The starting design was an antibody Fv set against the loops and an adjoining helix of a heavy-metal-associated domain-containing protein from an Acidobacteriota bacterium. All structures and binding effects here were computed, and none was measured.

Target sequence, possibly a single domain: MNRKPAVITAALLIAVSPAVGEQGKKADPAAPAAATLQLTQCALKVGGMTCSACEENVQKGLLKVDGVKSAKADAKTGEVVVKYDSKKTTPEKIVAAFNQSSTGYRAEVPKPKGQ

Starting design: VH: EVQLLQSGAELVRPGALVKLSCKASGFTSSINGIHWVKQRPEQGLEWFGWINIGTDDTIYDPKFQGKASITADTSSNTAYLQLSSLTSEDTAVYYCAGQDDKRLTMDYWGQGTSVTVSS VL: DVLMTQTPLSLPVSLGDQASISCRSSQSLLSPSGNNYLEWYLQKPGQSPKLLIYKASNRHSGVPDRFSGSGSGTDFTLKISRVEAEDLGVYYCFQKFGPFLTFGGGTKLEIK

Folding the sequences together gives this model.
């Protein structure tokens, strides 16, 4: 059986392919600022949620804060779980912005237990 | 089923302080909070406050700030309403109402406590 | 505060009549999810209030189907299709939109 791999010509094919592929891939820089959205989660405390509409209004108010991507409020516990872009904001900035909003609710970052 | 039992009638002088109780029994895990509602003689219902039983968070109607103080003792399943500096305007029946933890509606009502402020 | 205005203040009826009670709020009670957070309560003579309707149109457990709620935003209606003697009392609308909660002034349903 002749096992002489003329596959060595594969090196010539690779040389041609890289040149074309690299030129085609040198298109405009892709959106570098959004390489991947890095979502971080925190829990906030919000008082005064006496009703289901209260949960919805708190969630809507938090979603208006820059960098906040989701908010899930629970009136039973007073806790709101927030997912945010940690490159844009922090829990403390979220609370500051939310507390200046027109919702009438106040949020706080919970103190660490035992600290 | 949840039942709310309120403390007995109060007859007091102006300037006094009273503390009313509202004891929950039955399936109390289905309640997340207690509302307080005032009804003056031959008048309508007036909501004035709420407490979250799990967190002790409270909210008061602004007209009742400084008049009403709401607390709860989870170990006894009892909410309390304290009324201070009583006047004739405080003569009313005071209801407690338990909020269902799923619908967040006032599903369970106490029988009311009559408070009479008389000179 | 959200002001809640009920009309009429008194509604005399004959048994078997249809009754209609109006409630208007000073602000919309329509939530972001499309729910109207308006409740109806009945206080019968000498009794504590009882929940009848929540989210504008949902009957609470055990409430007869002759009671129906409707409306959206700021205008709401409670209808009783055939008034019975056990329906007599004072009806209150209640906004559960928050953060402070408010009853309407009440509508007394009575036999004429």
């Amino acid at each position: 059986m002749n096992r002489k791999p003329a596959v060595i010509t594969a090196a010539l094919l690779i040389a041609v392919s890289p040149a074309v592929g690299e030129q085609g891939k040198k298109a405009d820089p892709a959106a570098p600022a959004a390489a991947t959205l890095q979502l971080t989660q925190c829990a906030l405390k919000v008082g005064g949620m006496t009703c289901s509409a209260c949960e919805e209004n708190v969630q809507k108010g938090l979603l208006k804060v820059d960098g906040v991507k989701s908010a899930k409020a629970d009136a039973k516990t007073g806790e709101v779980v927030v997912k945010y872009d940690s490159k844009k904001t922090t829990p403390e900035k979220i609370v500051a912005a939310f507390n200046q909003s027109s919702t009438g609710y106040r949020a706080e970052v919970p103190k660490p237990k035992g600290q | 089923e949840v039942q709310l039992l309120q403390s007995g009638a109060e007859l007091v002088r102006p300037g006094a302080l009273v503390k009313l109780s509202c004891k929950a029994s039955g399936f109390t895990s289905s309640i997340n909070g207690i509302h307080w509602v005032k009804q003056r003689p031959e008048q309508g219902l007036e909501w004035f406050g709420w407490i979250n039983i799990g967190t002790d968070d409270t909210i008061y109607d602004p007209k009742f700030q400084g008049k009403a103080s709401i607390t709860a003792d989870t170990s006894s399943n009892t909410a309390y309403l304290q009324l201070s500096s009583l006047t004739s305007e405080d003569t009313a029946v005071y209801y407690c109402a338990g909020q269902d933890d799923k619908r967040l509606t006032m599903d369970y009502w106490g029988q009311g406590t009559s408070v009479t402020v008389s000179s | 505060d959200v002001l809640m205005t009920q009309t009429p203040l008194s509604l005399p009826v004959s048994l078997g009549d249809q009754a209609s009670i109006s409630c208007r709020s000073s602000q919309s009670l329509l939530s972001p999810s499309g729910n109207n957070y308006l409740e109806w309560y009945l206080q019968k003579p000498g009794q504590s209030p009882k929940l009848l309707i929540y989210k504008a149109s949902n009957r609470h457990s055990g409430v007869p189907d002759r009671f129906s709620g409707s409306g959206s935003g700021t205008d709401f209606t409670l209808k009783i299709s055939r008034v019975e003697a056990e329906d007599l009392g004072v009806y209150y609308c209640f906004q559960k939109f928050g953060p402070f909660l408010t009853f309407g002034g009440g509508t007394k349903l009575e036999i004429k």

Numbering is sequential along each chain. Antibody residues are marked VH or VL, and unmarked residues belong to the target.

VH covered the loops. In CDR-H2, VH Trp50, VH Asp57 and VH Ile59 lay along Gly47 to Thr50, while VH Asn52 hydrogen-bonded to the backbone of Ala75 and Lys76. From CDR-H3, VH Asp101 formed a salt bridge with Lys76. VL faced the helix, where VL Ser31, VL Ser33 and VL Tyr37 of CDR-L1 hydrogen-bonded to Glu56, and CDR-L3 touched Cys51, Ala53, Asn57 and Tyr105. Each trial was built on and compared with the baseline, the best design up to that point.

## Trial 1

VH Asp57Glu/VL Phe97Val decreased predicted affinity. The longer VH Glu57 kept the contacts with Gly47 and Gly48. VL Val97 still touched Ala53 but no longer reached Asn57, and VL Pro99 lost Tyr105. Thinner coverage by CDR-L3 was the likelier cause, though the edits were not separated.

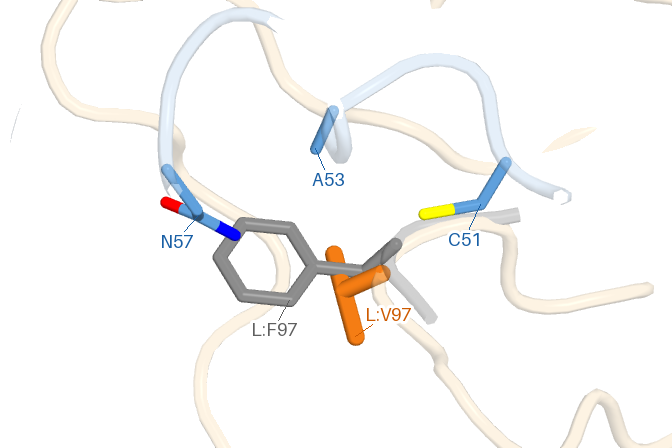
VL Phe97Val beside Cys51, Ala53 and Asn57, with the old side chain gray, the new one orange and target residues blue. Dashes in these pictures mark polar contacts in a single prediction; the text goes by what most predictions agree on, which may be fewer bonds.

## Trial 2

With VH Asp57Pro/VL Lys96Leu, predicted affinity decreased sharply. No reliable pose emerged, so the new contacts were unknown. VH Asp57 had hydrogen-bonded to the Gly48 backbone, and VL Lys96 had rested against Cys51. Proline cannot offer that polar side chain and may have distorted CDR-H2, but either edit could have been responsible.

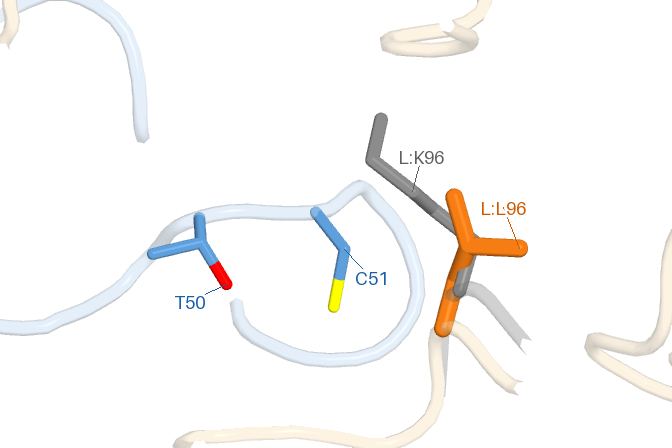
VL Lys96Leu with Thr50 and Cys51.

## Trial 3

VH Gln99Glu/VL Tyr37Trp brought a large decrease in predicted affinity, and the antibody could not be placed with confidence. Tryptophan is bulkier than VL Tyr37, which had fitted against Ser52, Ala53 and Glu56, and lacks its hydroxyl. The CDR-H3 edit put a charge where VH Gln99 had only grazed Thr50. Crowding or a poorly solvated charge might have disrupted the fit.

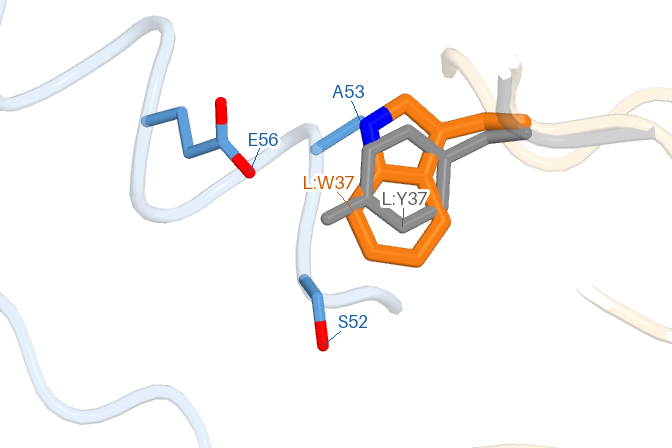
VL Tyr37Trp laid onto the baseline pose, with Ser52, Ala53 and Glu56.

## Trial 4

Predicted affinity was essentially unchanged by VH Gly54Asn/VL Phe97Leu. VH Asn54 added a hydrogen bond to the Lys76 backbone, where glycine had made no lasting contact. VL Leu97 merely brushed the surface around Ala53 and Asn57 that the ring had covered. A gain and a loss may have cancelled, and the baseline stood.

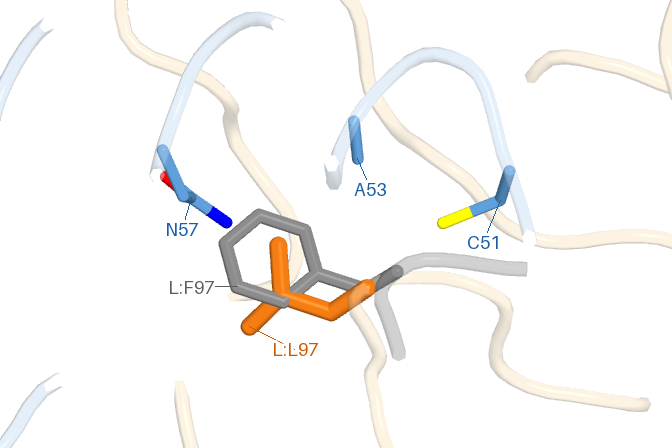
VL Phe97Leu with Cys51, Ala53 and Asn57.

## Trial 5

VL Asn35Arg/VL Tyr37Pro left predicted affinity about level and was not kept. VL Pro37 touched only Ala53, giving up Ser52 and the hydrogen bond to Glu56, and VL Phe97 lost Ala53. However, VL Arg35 formed a salt bridge with Glu56, which asparagine had hardly reached. That charge pair plausibly made up for the missing tyrosine.

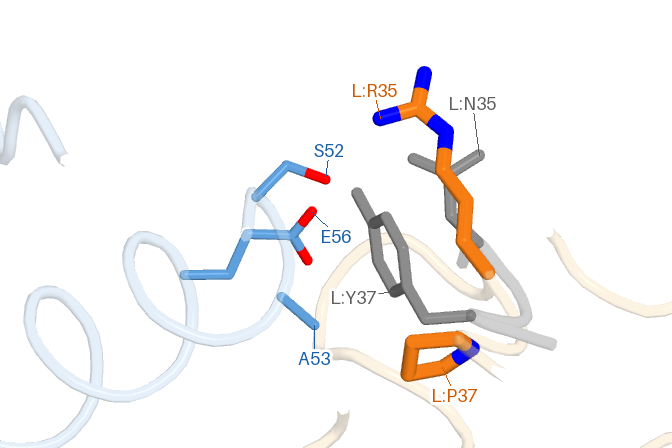
VL Tyr37Pro and VL Asn35Arg with Ser52, Ala53 and Glu56.

## Trial 6

A decrease in predicted affinity followed VH Thr55Leu/VL Tyr37Thr. VH Leu55 met Thr77 as threonine had. VL Thr37 kept only Ala53, and unlike in trial 5, Glu56 received no replacement partner, which may explain the difference. VL Ser31 gained contact with Ala53, but VL Phe97 lost it, and VH Asn52 lost its bond to Ala75.

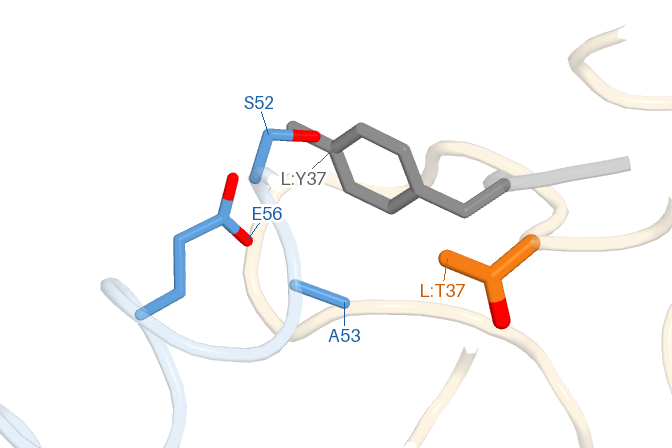
VL Tyr37Thr with Ser52, Ala53 and Glu56.

## Trial 7

For VH Asn52Ser/VL Ser33Gly, predicted affinity decreased. The shorter VH Ser52 no longer hydrogen-bonded to the backbone of Ala75 and Lys76, and VH Asp101 sat less closely against Lys76. VL Gly33 kept a backbone bond to Glu56 but had no hydroxyl to offer. Both edits removed polar contacts, so both may have contributed.

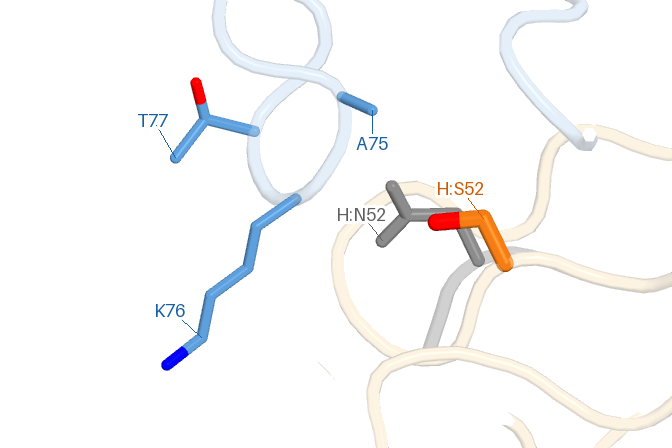
VH Asn52Ser with Ala75, Lys76 and Thr77.

## Trial 8

VL Ser31Leu increased predicted affinity and became the baseline. Serine had hydrogen-bonded to Glu56, whereas leucine lay across Ala53, Glu56 and Asn57. Its neighbors gave ground: VL Pro32 and VL Tyr37 lost close packing with Glu56, and VL Phe97 with Ala53. Covering this helix face with a nonpolar side chain was apparently worth more than the serine's bond, perhaps because Glu56 had other donors.

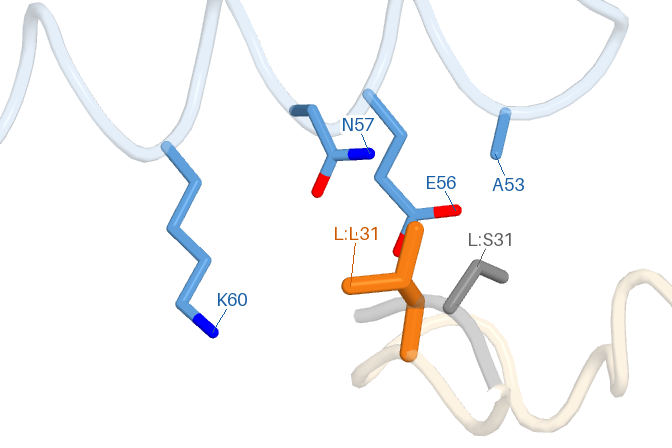
VL Ser31Leu with Ala53, Glu56, Asn57 and Lys60.

## Trial 9

Predicted affinity decreased steeply with VH Trp50Tyr/VH Asn52Phe, which yielded no dependable pose. VH Trp50 had covered Met49 and Thr50, and tyrosine offers a smaller ring. Phenylalanine could not reproduce the bonds from VH Asn52 to the Ala75 and Lys76 backbone. CDR-H2 probably lost its hold on both loops, though each edit's share was unknown.

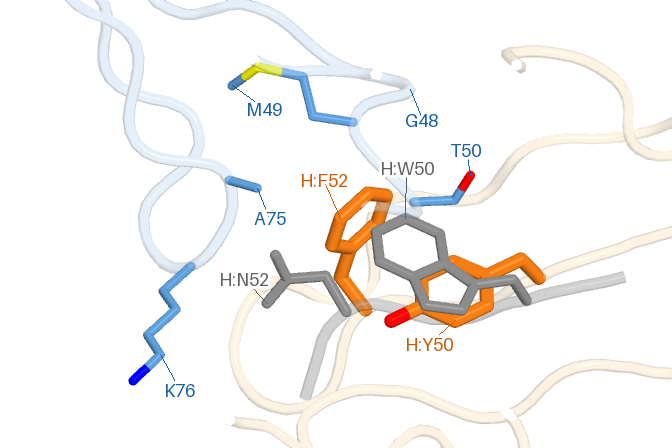
VH Asn52Phe and VH Trp50Tyr with Gly48, Met49, Thr50, Ala75 and Lys76.

## Trial 10

VH Thr58Ser/VL Phe97Leu led to a decrease in predicted affinity. Neither residue at VH position 58 held a steady contact. VL Leu97 retained the baseline's backbone hydrogen bond to Asn57 but not the ring's packing there, and VH Asn52 lost its bond to Ala75. This fitted the reading of trial 4, with leucine costing contact and nothing offsetting it this time.

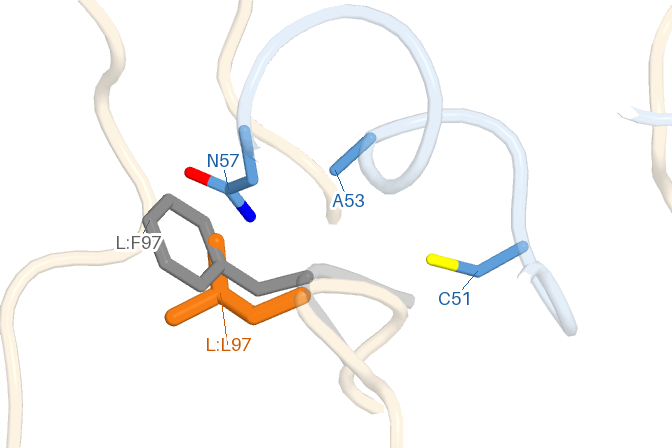
VL Phe97Leu with Cys51, Ala53 and Asn57.

## Trial 11

With VH Asn32Phe/VH Gly54Asn, predicted affinity increased, and both edits were carried forward. In CDR-H1, VH Phe32 extended the asparagine's contact with Lys76 to include Ala75; a ring suits an alanine methyl and the hydrocarbon stem of a lysine. VH Asn54 again bonded to the Lys76 backbone, and VH Gln99 gained a bond to the Thr50 backbone. Neither edit was tested alone.

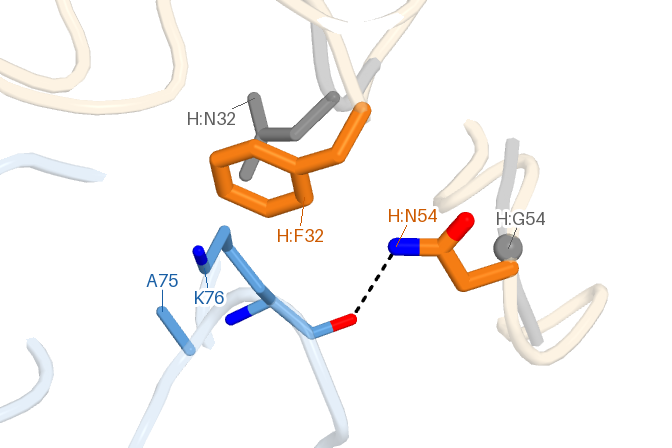
VH Asn32Phe and VH Gly54Asn with Ala75 and Lys76.

## Trial 12

VH Leu104Val/VL Tyr37Trp decreased predicted affinity by a wide margin. VH Leu104 had covered Cys51 and Ser52, but valine scarcely reached Cys51. VL Trp37 lay against Cys51, Ser52 and Ala53 without bonding to Glu56. The antibody shifted, gaining bonds from VH Lys102 to Ser52 while loosening at Asn57 and Lys76. Together with trial 3, this suggested that tryptophan fitted poorly here, although it never appeared alone.

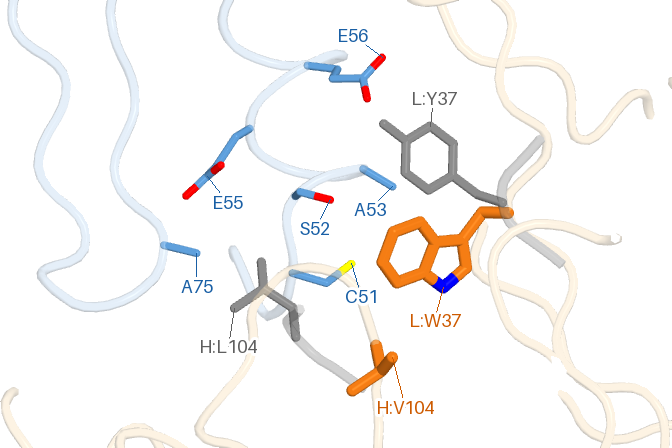
VL Tyr37Trp and VH Leu104Val with Cys51, Ser52, Ala53, Glu55, Glu56 and Ala75.

## Trial 13

A large decrease in predicted affinity came with VL Leu31Phe/VL Leu101Gly. The pose moved, leaving VL Phe31 off the helix and against Lys45, Gly47, Arg106 and Glu108, while VH lost contacts with Thr50, Lys76 and Thr77. VL Gly101 gave up only faint contacts with Thr50 and Cys51. The ring may have been too bulky for the leucine's site, or glycine may have loosened CDR-L3.

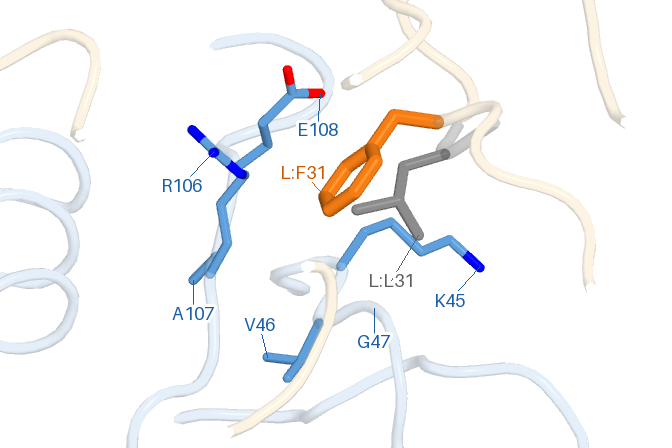
VL Leu31Phe, with the baseline antibody laid onto the new pose, beside Lys45, Val46, Gly47, Arg106, Ala107 and Glu108.

## Trial 14

VH Ile59Gly/VL Lys96Met produced an increase in predicted affinity and became the baseline. VL Met96 kept the lysine's contact with Cys51 and its backbone bond to Ala53, without bringing a charge near the cysteine. VH Gly59 gave up most contact with Gly48 and Thr50, and VH Trp50 took over Gly48. VH Asp101 traded packing on Lys76 for a backbone hydrogen bond, while VH Asn54 lost its bond and VH Leu104 lost Cys51. These mixed changes did not clearly explain the gain, though charge removal or extra room may have helped.

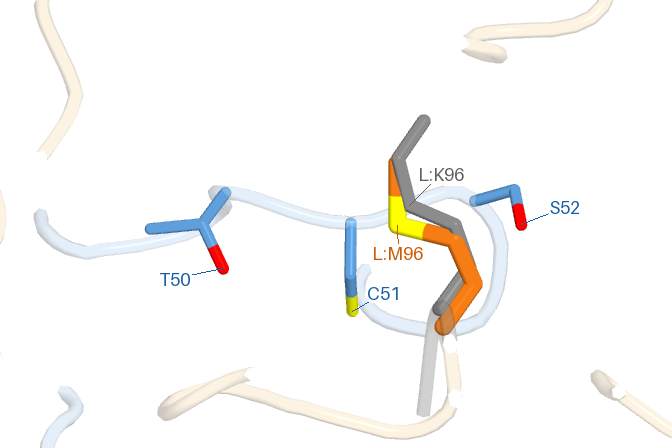
VL Lys96Met with Thr50, Cys51 and Ser52.

## Trial 15

Predicted affinity decreased greatly for VH Thr55Asp/VL Phe100Tyr. VH Asp55 left Thr77 for a salt bridge with Lys45, and VL Tyr100 lost the phenylalanine's contact with Gly104. The baseline's links to Arg106, a salt bridge from VH Asp57 and a backbone bond from VH Thr58, also disappeared. Even with VH Asp101 pairing with Lys76 again, the new charge pairs apparently could not cover these losses.

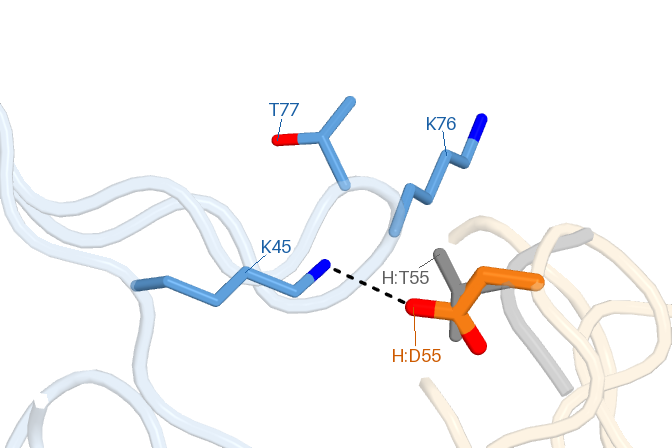
VH Thr55Asp with Lys45, Lys76 and Thr77.

## Trial 16

VH Leu104Thr/VL Met96Ala made little difference to predicted affinity and was not adopted. VH Thr104 only skimmed Ser52, and VL Ala96 lost Cys51 but kept the backbone bond to Ala53. New contacts with Thr50, Glu55 and the Lys76 backbone may have balanced these and other losses, including that between VH Phe32 and Ala75. Methionine itself therefore seemed dispensable.

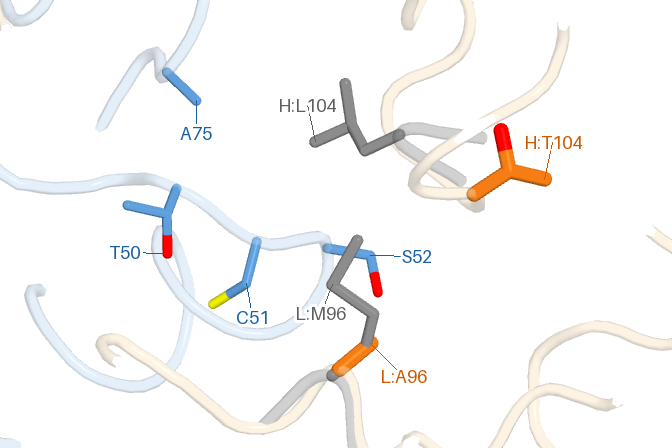
VL Met96Ala and VH Leu104Thr with Thr50, Cys51, Ser52 and Ala75.

## The final design and the target's preferences

The best design came from trial 14 and carried VH Asn32Phe/VH Gly54Asn/VH Ile59Gly/VL Ser31Leu/VL Lys96Met. Its predicted affinity was far above that of the starting design, and its interface was modelled with confidence.

Final design: VH: EVQLLQSGAELVRPGALVKLSCKASGFTSSIFGIHWVKQRPEQGLEWFGWININTDDTGYDPKFQGKASITADTSSNTAYLQLSSLTSEDTAVYYCAGQDDKRLTMDYWGQGTSVTVSS VL: DVLMTQTPLSLPVSLGDQASISCRSSQSLLLPSGNNYLEWYLQKPGQSPKLLIYKASNRHSGVPDRFSGSGSGTDFTLKISRVEAEDLGVYYCFQMFGPFLTFGGGTKLEIK

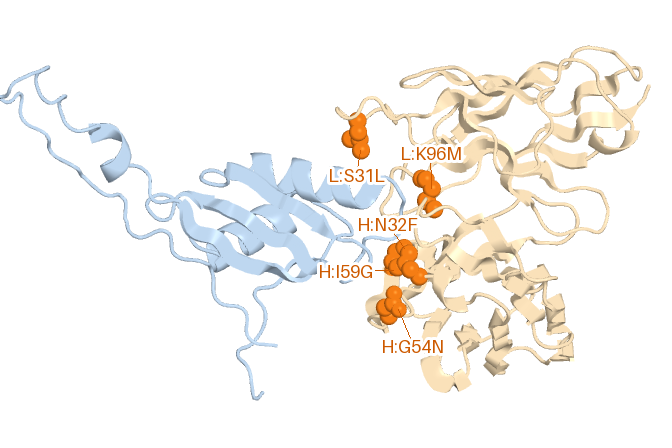
The final complex, with the target pale blue, the antibody pale orange and side chains that differ from the start as orange spheres.

On the helix, the predictions favored a medium-sized nonpolar side chain over Ala53, Glu56 and Asn57, as shown by VL Leu31, the only edit tested alone. They also favored VL Phe97 against Asn57 and polar partners for Glu56, supplied by VL Ser33 and VL Tyr37. Losing that tyrosine was tolerated only alongside an arginine that paired with Glu56.

On the loops, the favored designs combined aromatic cover with hydrogen bonds to exposed backbone. VH Trp50 covered Gly48 to Thr50, VH Phe32 covered Ala75 and Lys76, and VH Asn52 bonded to that backbone. VH Asp57 linked Gly48 and Arg106, VH Thr55 met Thr77, and VL Pro99 and VL Phe100 rested on Gly104. An uncharged VL residue 96 beside Cys51 and a small VH residue 59 were favored as a pair.

With the caution that these edits all came in pairs, the predictions argued against larger rings at VL 31 and VL 37, smaller side chains at VL 97, replacing VH Trp50 or VH Asn52, proline at VH 57, and new acidic residues at VH 55 or VH 99.